User: Which surface does this 78-residue minibinder cover on its target, a DUF960 domain-containing protein from Enterococcus?

Target: MFQNKGQRYVTKGVMDSLPVELQALCWNLIDQNSQKQLPLDYLQIFEFSTEKGNQKLVHRQEEPEERKEYLISPKLRLKSVSQKIWVIDSGEYQTMLLPEEY

Starting binder: NLPQSGVEPVEISGIIRANSLLDALRALDEIMRRGFREFDVTHAPVNTEIRGDYSFDRPDAPVPVEIRYRVRLFRPRN

Advisor: It covers a strand edge and the helical surface beside it. The binder's second strand pairs with the target's backbone from Arg8 to Lys12, its helix lies across target Met15, Val20 and Glu21, and a loop reaches target Leu76. All structures and binding changes here are computed predictions, with no laboratory measurement behind them. Each variant is built on the best design so far, the working design, and compared with it.

User: What does Arg33→Phe do in the binder's helix?

Advisor: Arg33 rests against target Met15 and hydrogen-bonds to its backbone. The mutation is predicted to weaken binding greatly. Phe33 finds no lasting contact and the binder shifts, probably because the ring cannot supply that hydrogen bond.

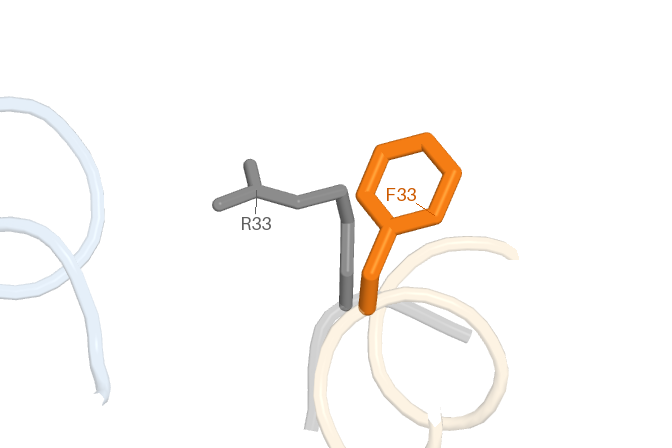
Arg33→Phe, with the old binder overlaid on the new pose, the old side chain gray and the new orange; target residues, otherwise blue, are too distant to appear. These views use one predicted model apiece and draw its polar contacts as dashes; some don't hold up in repeat predictions, and the text doesn't count them.

User: And Pro59→Val?

Advisor: This loop proline touches target Lys75 and Leu76. The variant scores below the starting design. Val59 lets go of that patch, and the salt bridge from binder Arg26 to target Glu21 disappears. Proline's rigidity may hold the loop in place.

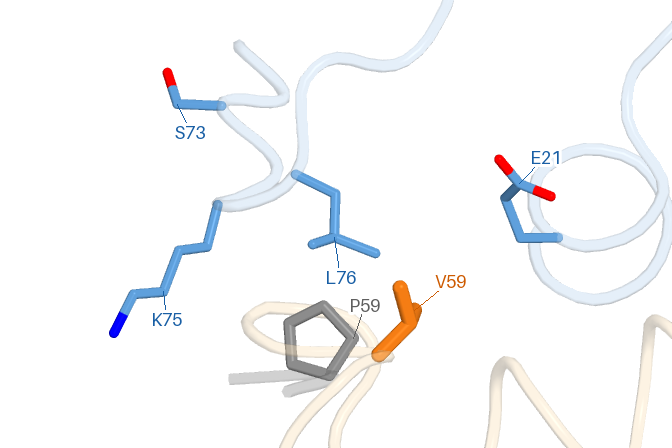
Pro59→Val, with target Glu21, Ser73, Lys75 and Leu76.

User: What about Val41→Tyr, just before the second strand?

Advisor: Val41 only grazes target Lys12. Tyrosine makes a much poorer predicted binder. Its ring reaches target Lys12 and Met15, but the binder moves and its helix loses polar links to target Val20 and Glu21. The added bulk seems to displace more useful contacts.

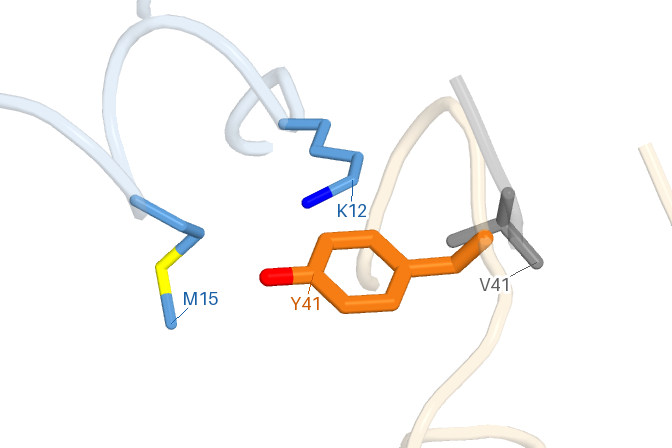
Val41→Tyr beside target Lys12 and Met15.

User: How does Val10→Ala fare in the binder's first strand?

Advisor: This valine has no stable contact with the target. The mutation is predicted to strengthen binding greatly, and the variant becomes the working design. Ala10 also stays off the target, while binder Leu22 picks up target Glu21 and binder Asp60 trades target Lys75 for Leu76. These small changes do not explain the gain, though the binder's own packing might be involved.

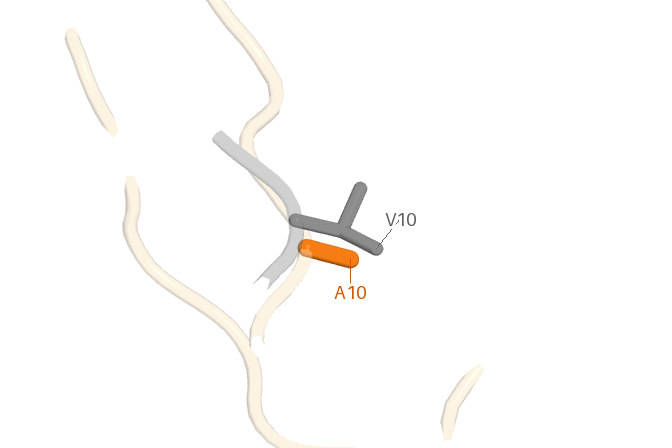
Binder Val10→Ala, with no target residue near enough to show.

User: What happens next door with Pro9→Ser?

Advisor: Binder Pro9, in a loop, also lacks a steady target partner. The variant scores far below the working design. Ser9 gains no partner, and binder Arg26 loses a hydrogen bond to the backbone of target Leu76. A loosened binder backbone is one possible cause.

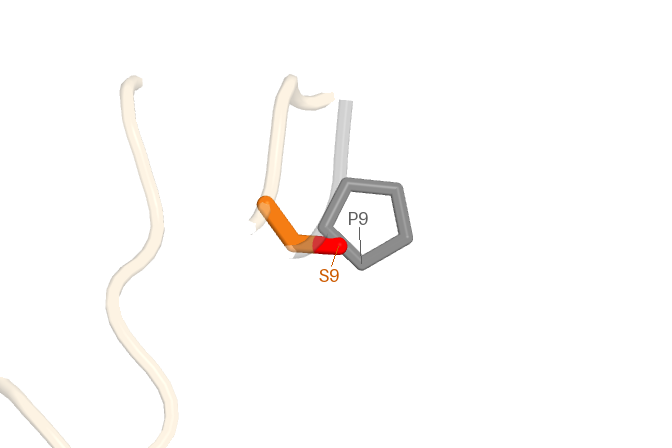
Pro9→Ser, with no target residue within drawing range.

User: And Asn47→His, in the second strand?

Advisor: Asn47 hydrogen-bonds to target Gln7. Histidine is predicted to weaken binding. It still leans on Gln7 but forms no hydrogen bond, suggesting that the ring places its polar atoms less suitably than the amide does.

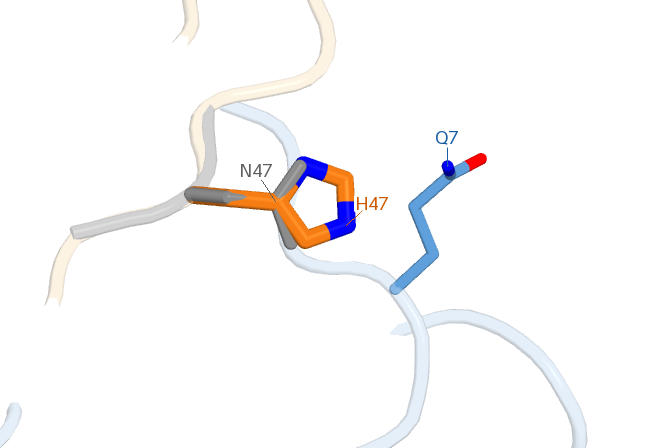
Asn47→His beside target Gln7.

User: What comes of Phe56→Pro?

Advisor: Phe56 extends from a loop onto target Ala24, Leu25 and Asn28. The variant is a far poorer predicted binder. Its placement on the target is too uncertain to read new contacts from. Proline presumably removes the broad aromatic cover for this helical patch, and may also distort the loop.

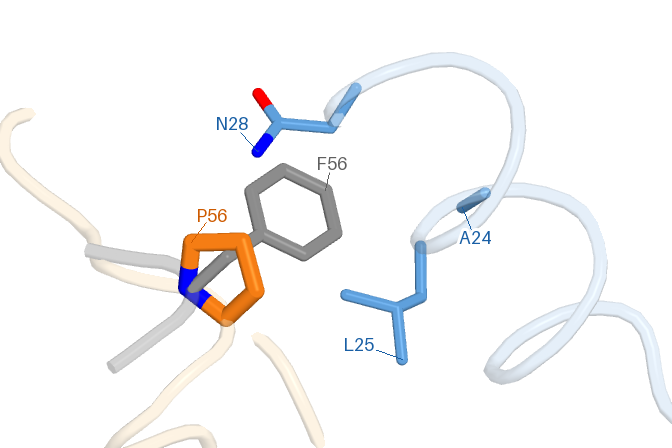
Phe56→Pro overlaid on the earlier design's pose, with target Ala24, Leu25 and Asn28.

User: Suppose Arg26→His, Phe36→Ile and His43→Tyr come together?

Advisor: In the helix, Arg26 forms a salt bridge with target Glu21 and hydrogen-bonds to the backbone of target Leu76 and Arg77, while Phe36 lies against target Val10, Lys12 and Met15. In the strand, His43 touches target Tyr9 and Thr11. The combination scores far below the working design.

The binder shifts. His26 keeps only the Leu76 bond, Ile36 loses its hold, and Tyr43 retains histidine's partners. The lost salt bridge and aromatic packing are plausible causes, but no single mutation can be blamed.

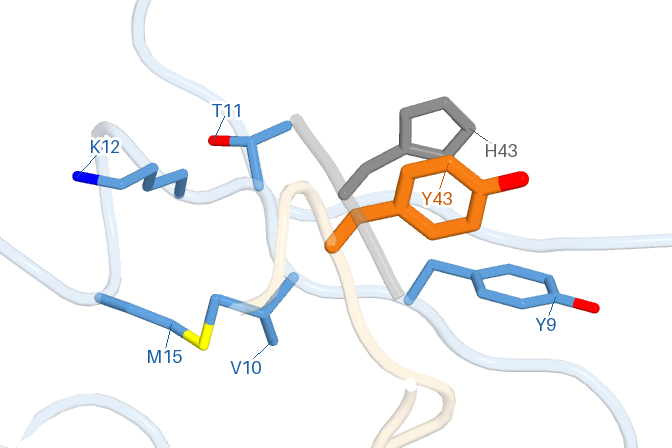
His43→Tyr, with target Tyr9, Val10, Thr11, Lys12 and Met15.

User: What does Thr42→Gln do?

Advisor: Thr42, in the second strand, pairs backbone to backbone with target Lys12. Predicted binding is essentially unchanged, and the mutation is not kept. Gln42 makes the same hydrogen bond, which likely depends little on this side chain.

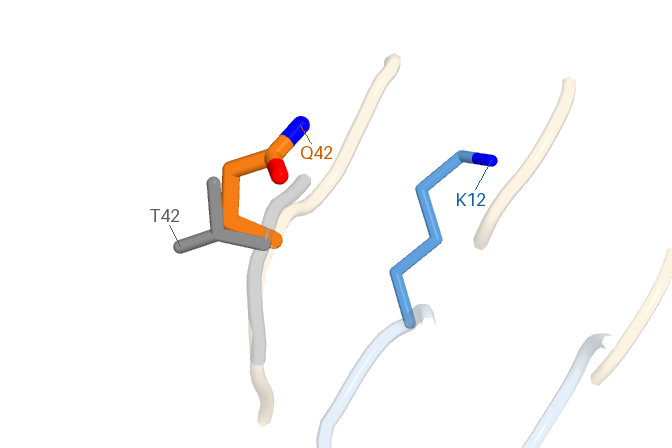
Thr42→Gln beside target Lys12.

User: And Leu28→Gly, in the helix?

Advisor: Leu28 sits against target Val20. Glycine is predicted to weaken binding sharply. That contact vanishes, the binder shifts, and its hydrogen bonds to the backbone of target Val20 and Leu76 go too. Glycine probably costs both hydrophobic packing and helix stability.

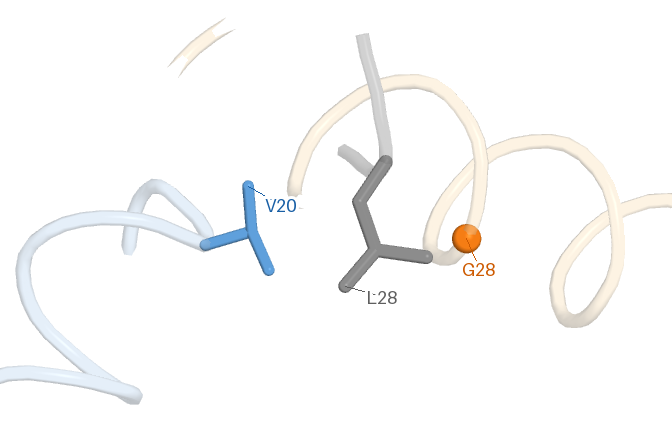
Leu28→Gly beside target Val20.

User: How about Pro45→Lys?

Advisor: Pro45, in the second strand, touches target Gln7 and Tyr9. The variant is a better predicted binder and becomes the working design. Lys45 keeps both partners and adds a hydrogen bond to Gln7, while binder Asn47 switches its bond from Gln7 to the backbone of target Gly6. Lysine's polar reach may help, as may relieving the strand of a proline.

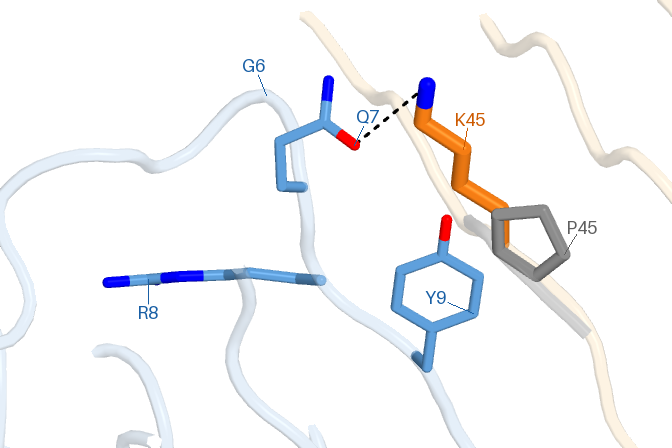
Pro45→Lys, with target Gly6, Gln7, Arg8 and Tyr9.

User: What about Gln4→Glu, Val41→Ala and Asn47→Gln together?

Advisor: Gln4, in the binder's N-terminal tail, has no regular partner, Val41 skims target Lys12, and Asn47 bonds to the backbone of target Gly6. This variant scores above the working design, so all three mutations carry forward.

Glu4 lies against target Tyr9 and hydrogen-bonds to it, a natural pairing for a carboxylate and a tyrosine. Ala41 still only skims Lys12, and Gln47 keeps the Gly6 bond while adding packing there. Binder Leu2 also settles onto target Gln7 and Tyr93. A better seated tail may contribute, though the mutations' separate effects are unknown.

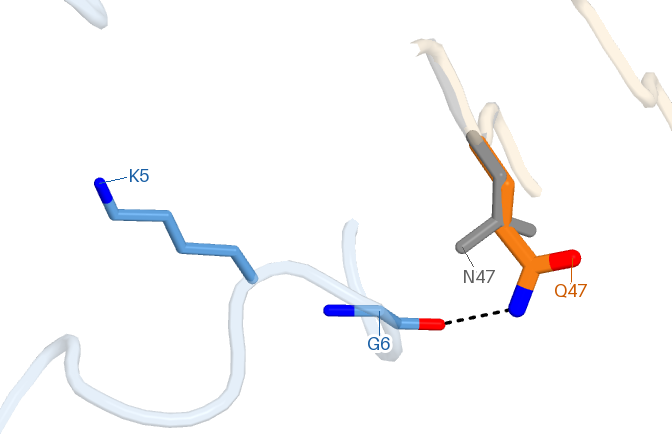
Asn47→Gln, with target Lys5 and Gly6.

User: What follows from Ala44→Glu?

Advisor: Ala44, midway along the second strand, pairs with the backbone of target Val10. Glutamate gives a much poorer predicted binder. The pairing survives and Glu44 presses on target Val10 and Met15, but the binder shifts and loses tail contacts. A larger, charged side chain seems ill suited to this hydrophobic spot.

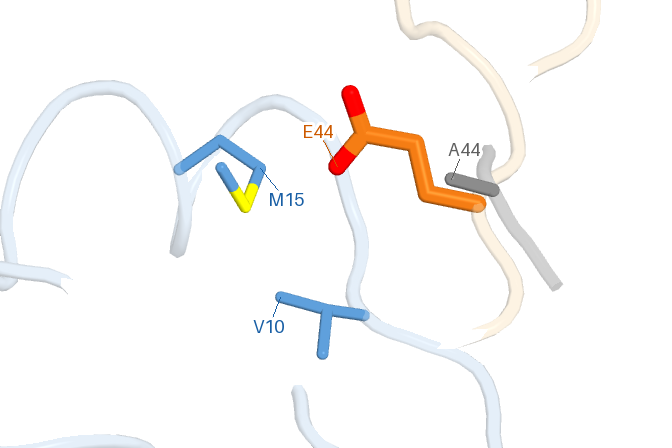
Ala44→Glu, with target Val10 and Met15.

User: And Asp29→Gln, in the helix?

Advisor: Asp29 touches target Val20 and hydrogen-bonds to its backbone, close to the like charge of target Glu21. The mutation is predicted to weaken binding greatly. Gln29 still touches Val20 but loses the bond. Aspartate's short reach to the backbone apparently outweighs any repulsion from Glu21.

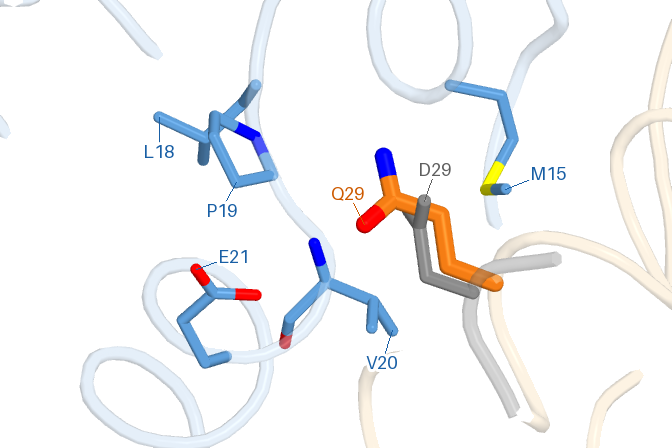
Asp29→Gln, with target Met15, Leu18, Pro19, Val20 and Glu21.

User: What does Asp60→Asn change?

Advisor: Asp60, in a loop, rests on target Leu76. The variant scores about level with the working design and is not adopted. Asn60 makes the same contact, so the charge seems to matter little here.

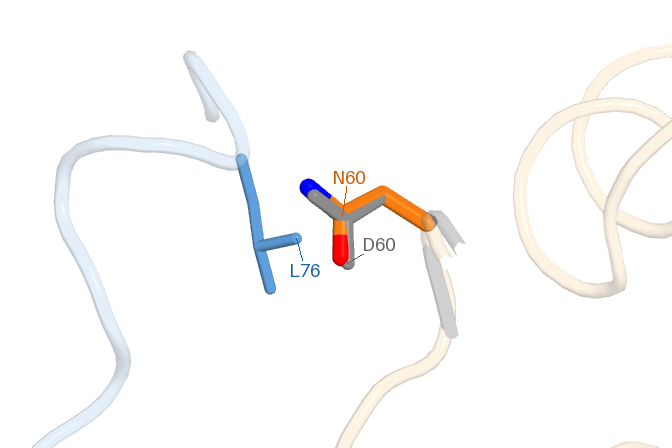
Asp60→Asn beside target Leu76.

User: How does Arg33→Ser fare?

Advisor: Arg33 still lies against target Met15 and bonds to its backbone. With serine, the design scores far lower. Ser33 has no lasting target contact and the binder moves. Since a large ring and a small polar group both lose this link, the position likely needs length and a hydrogen-bond donor together.

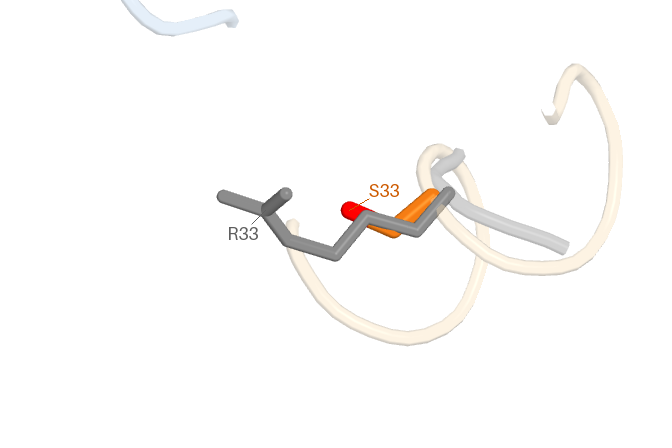
Arg33→Ser, with the old binder overlaid on the new pose and no target residue close enough to show.

User: And Pro3→Ile, in the tail?

Advisor: Pro3 touches target Tyr9 and Tyr93. Predicted binding stays about the same, and proline is retained. Ile3 comes away from the target, and binder Leu2 loses its contacts as well. This suggests that packing by the tail's tip contributes little.

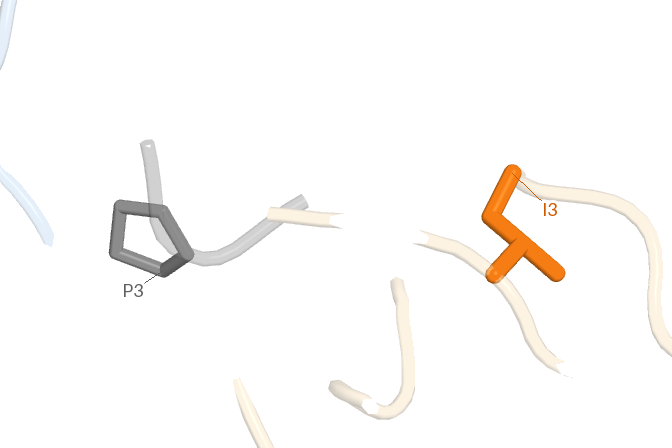
Pro3→Ile, with the old binder overlaid on the new pose and no target residue in drawing range.

User: What about Asp29→Val?

Advisor: Asp29 meets target Val20 through packing and the backbone hydrogen bond. The variant is a far poorer predicted binder. Val29 touches target Met15 and Val20, but its side chain cannot hydrogen-bond. As with glutamine, losing that bond probably costs more than removing the charge can repay.

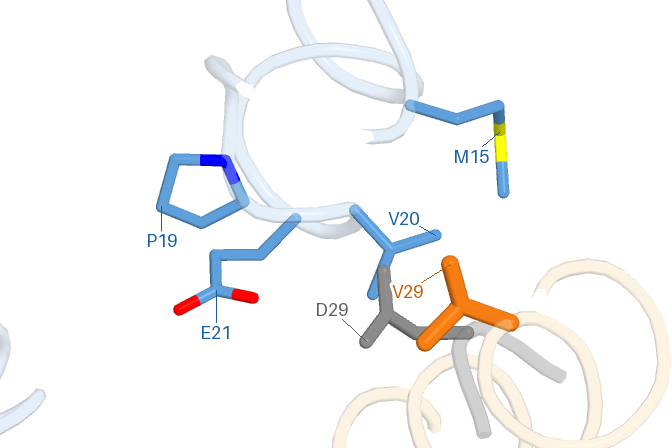
Asp29→Val, with target Met15, Pro19, Val20 and Glu21.

User: And Gln47→Ile?

Advisor: Gln47 lies against target Gly6 and bonds to its backbone. Isoleucine is predicted to weaken binding greatly. It merely brushes target Lys5 and Gly6, and the binder shifts. Together with the histidine variant, this points to a preference for an amide that can hydrogen-bond to this target loop.

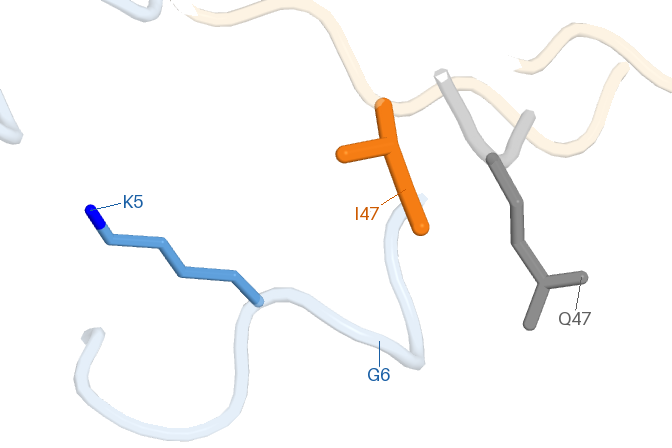
Gln47→Ile, with target Lys5 and Gly6.

User: Which design comes out best overall?

Advisor: The one carrying Gln4→Glu, Val10→Ala, Val41→Ala, Pro45→Lys and Asn47→Gln. It is a far better predicted binder than the start, and its interface is modelled with confidence.

Final binder: NLPESGVEPAEISGIIRANSLLDALRALDEIMRRGFREFDATHAKVQTEIRGDYSFDRPDAPVPVEIRYRVRLFRPRN

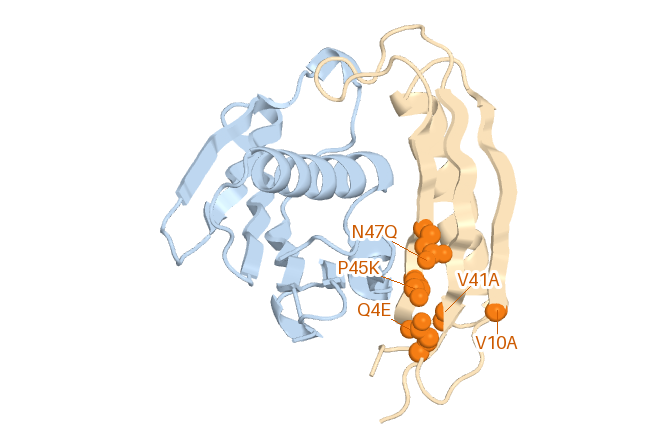
The final complex, with the target pale blue, the binder pale orange and side chains that differ from the start as orange spheres.

User: So what does this target want from a binder?

Advisor: The predictions favor a strand paired with the target's edge through the backbone of binder positions 42, 44 and 46. Position 42 accepts threonine or glutamine, while 44 does better with small alanine than with glutamate. Lysine at 45 and an amide at 47 supply hydrogen bonds to target Gln7 and Gly6.

On the binder's helix, they favor Asp29 and Arg33, whose side chains reach the backbone of target Val20 and Met15, with hydrophobic Leu28 alongside. Binder Arg26 and Phe36 look useful too, though they change only as part of a group. In the binder's loop, aromatic Phe56 suits the helical patch around target Ala24, and rigid Pro59 suits target Leu76.

Away from the interface, the predictions prefer binder Pro9 and Ala10, for reasons the contacts leave open. Binder Glu4, Ala41 and Gln47 are supported as a set. The changes to avoid are a bulky ring at 41, glutamate at 44, glycine at 28, proline at 56, and any that give up the hydrogen bonds at 29, 33 or 47, even in exchange for new packing.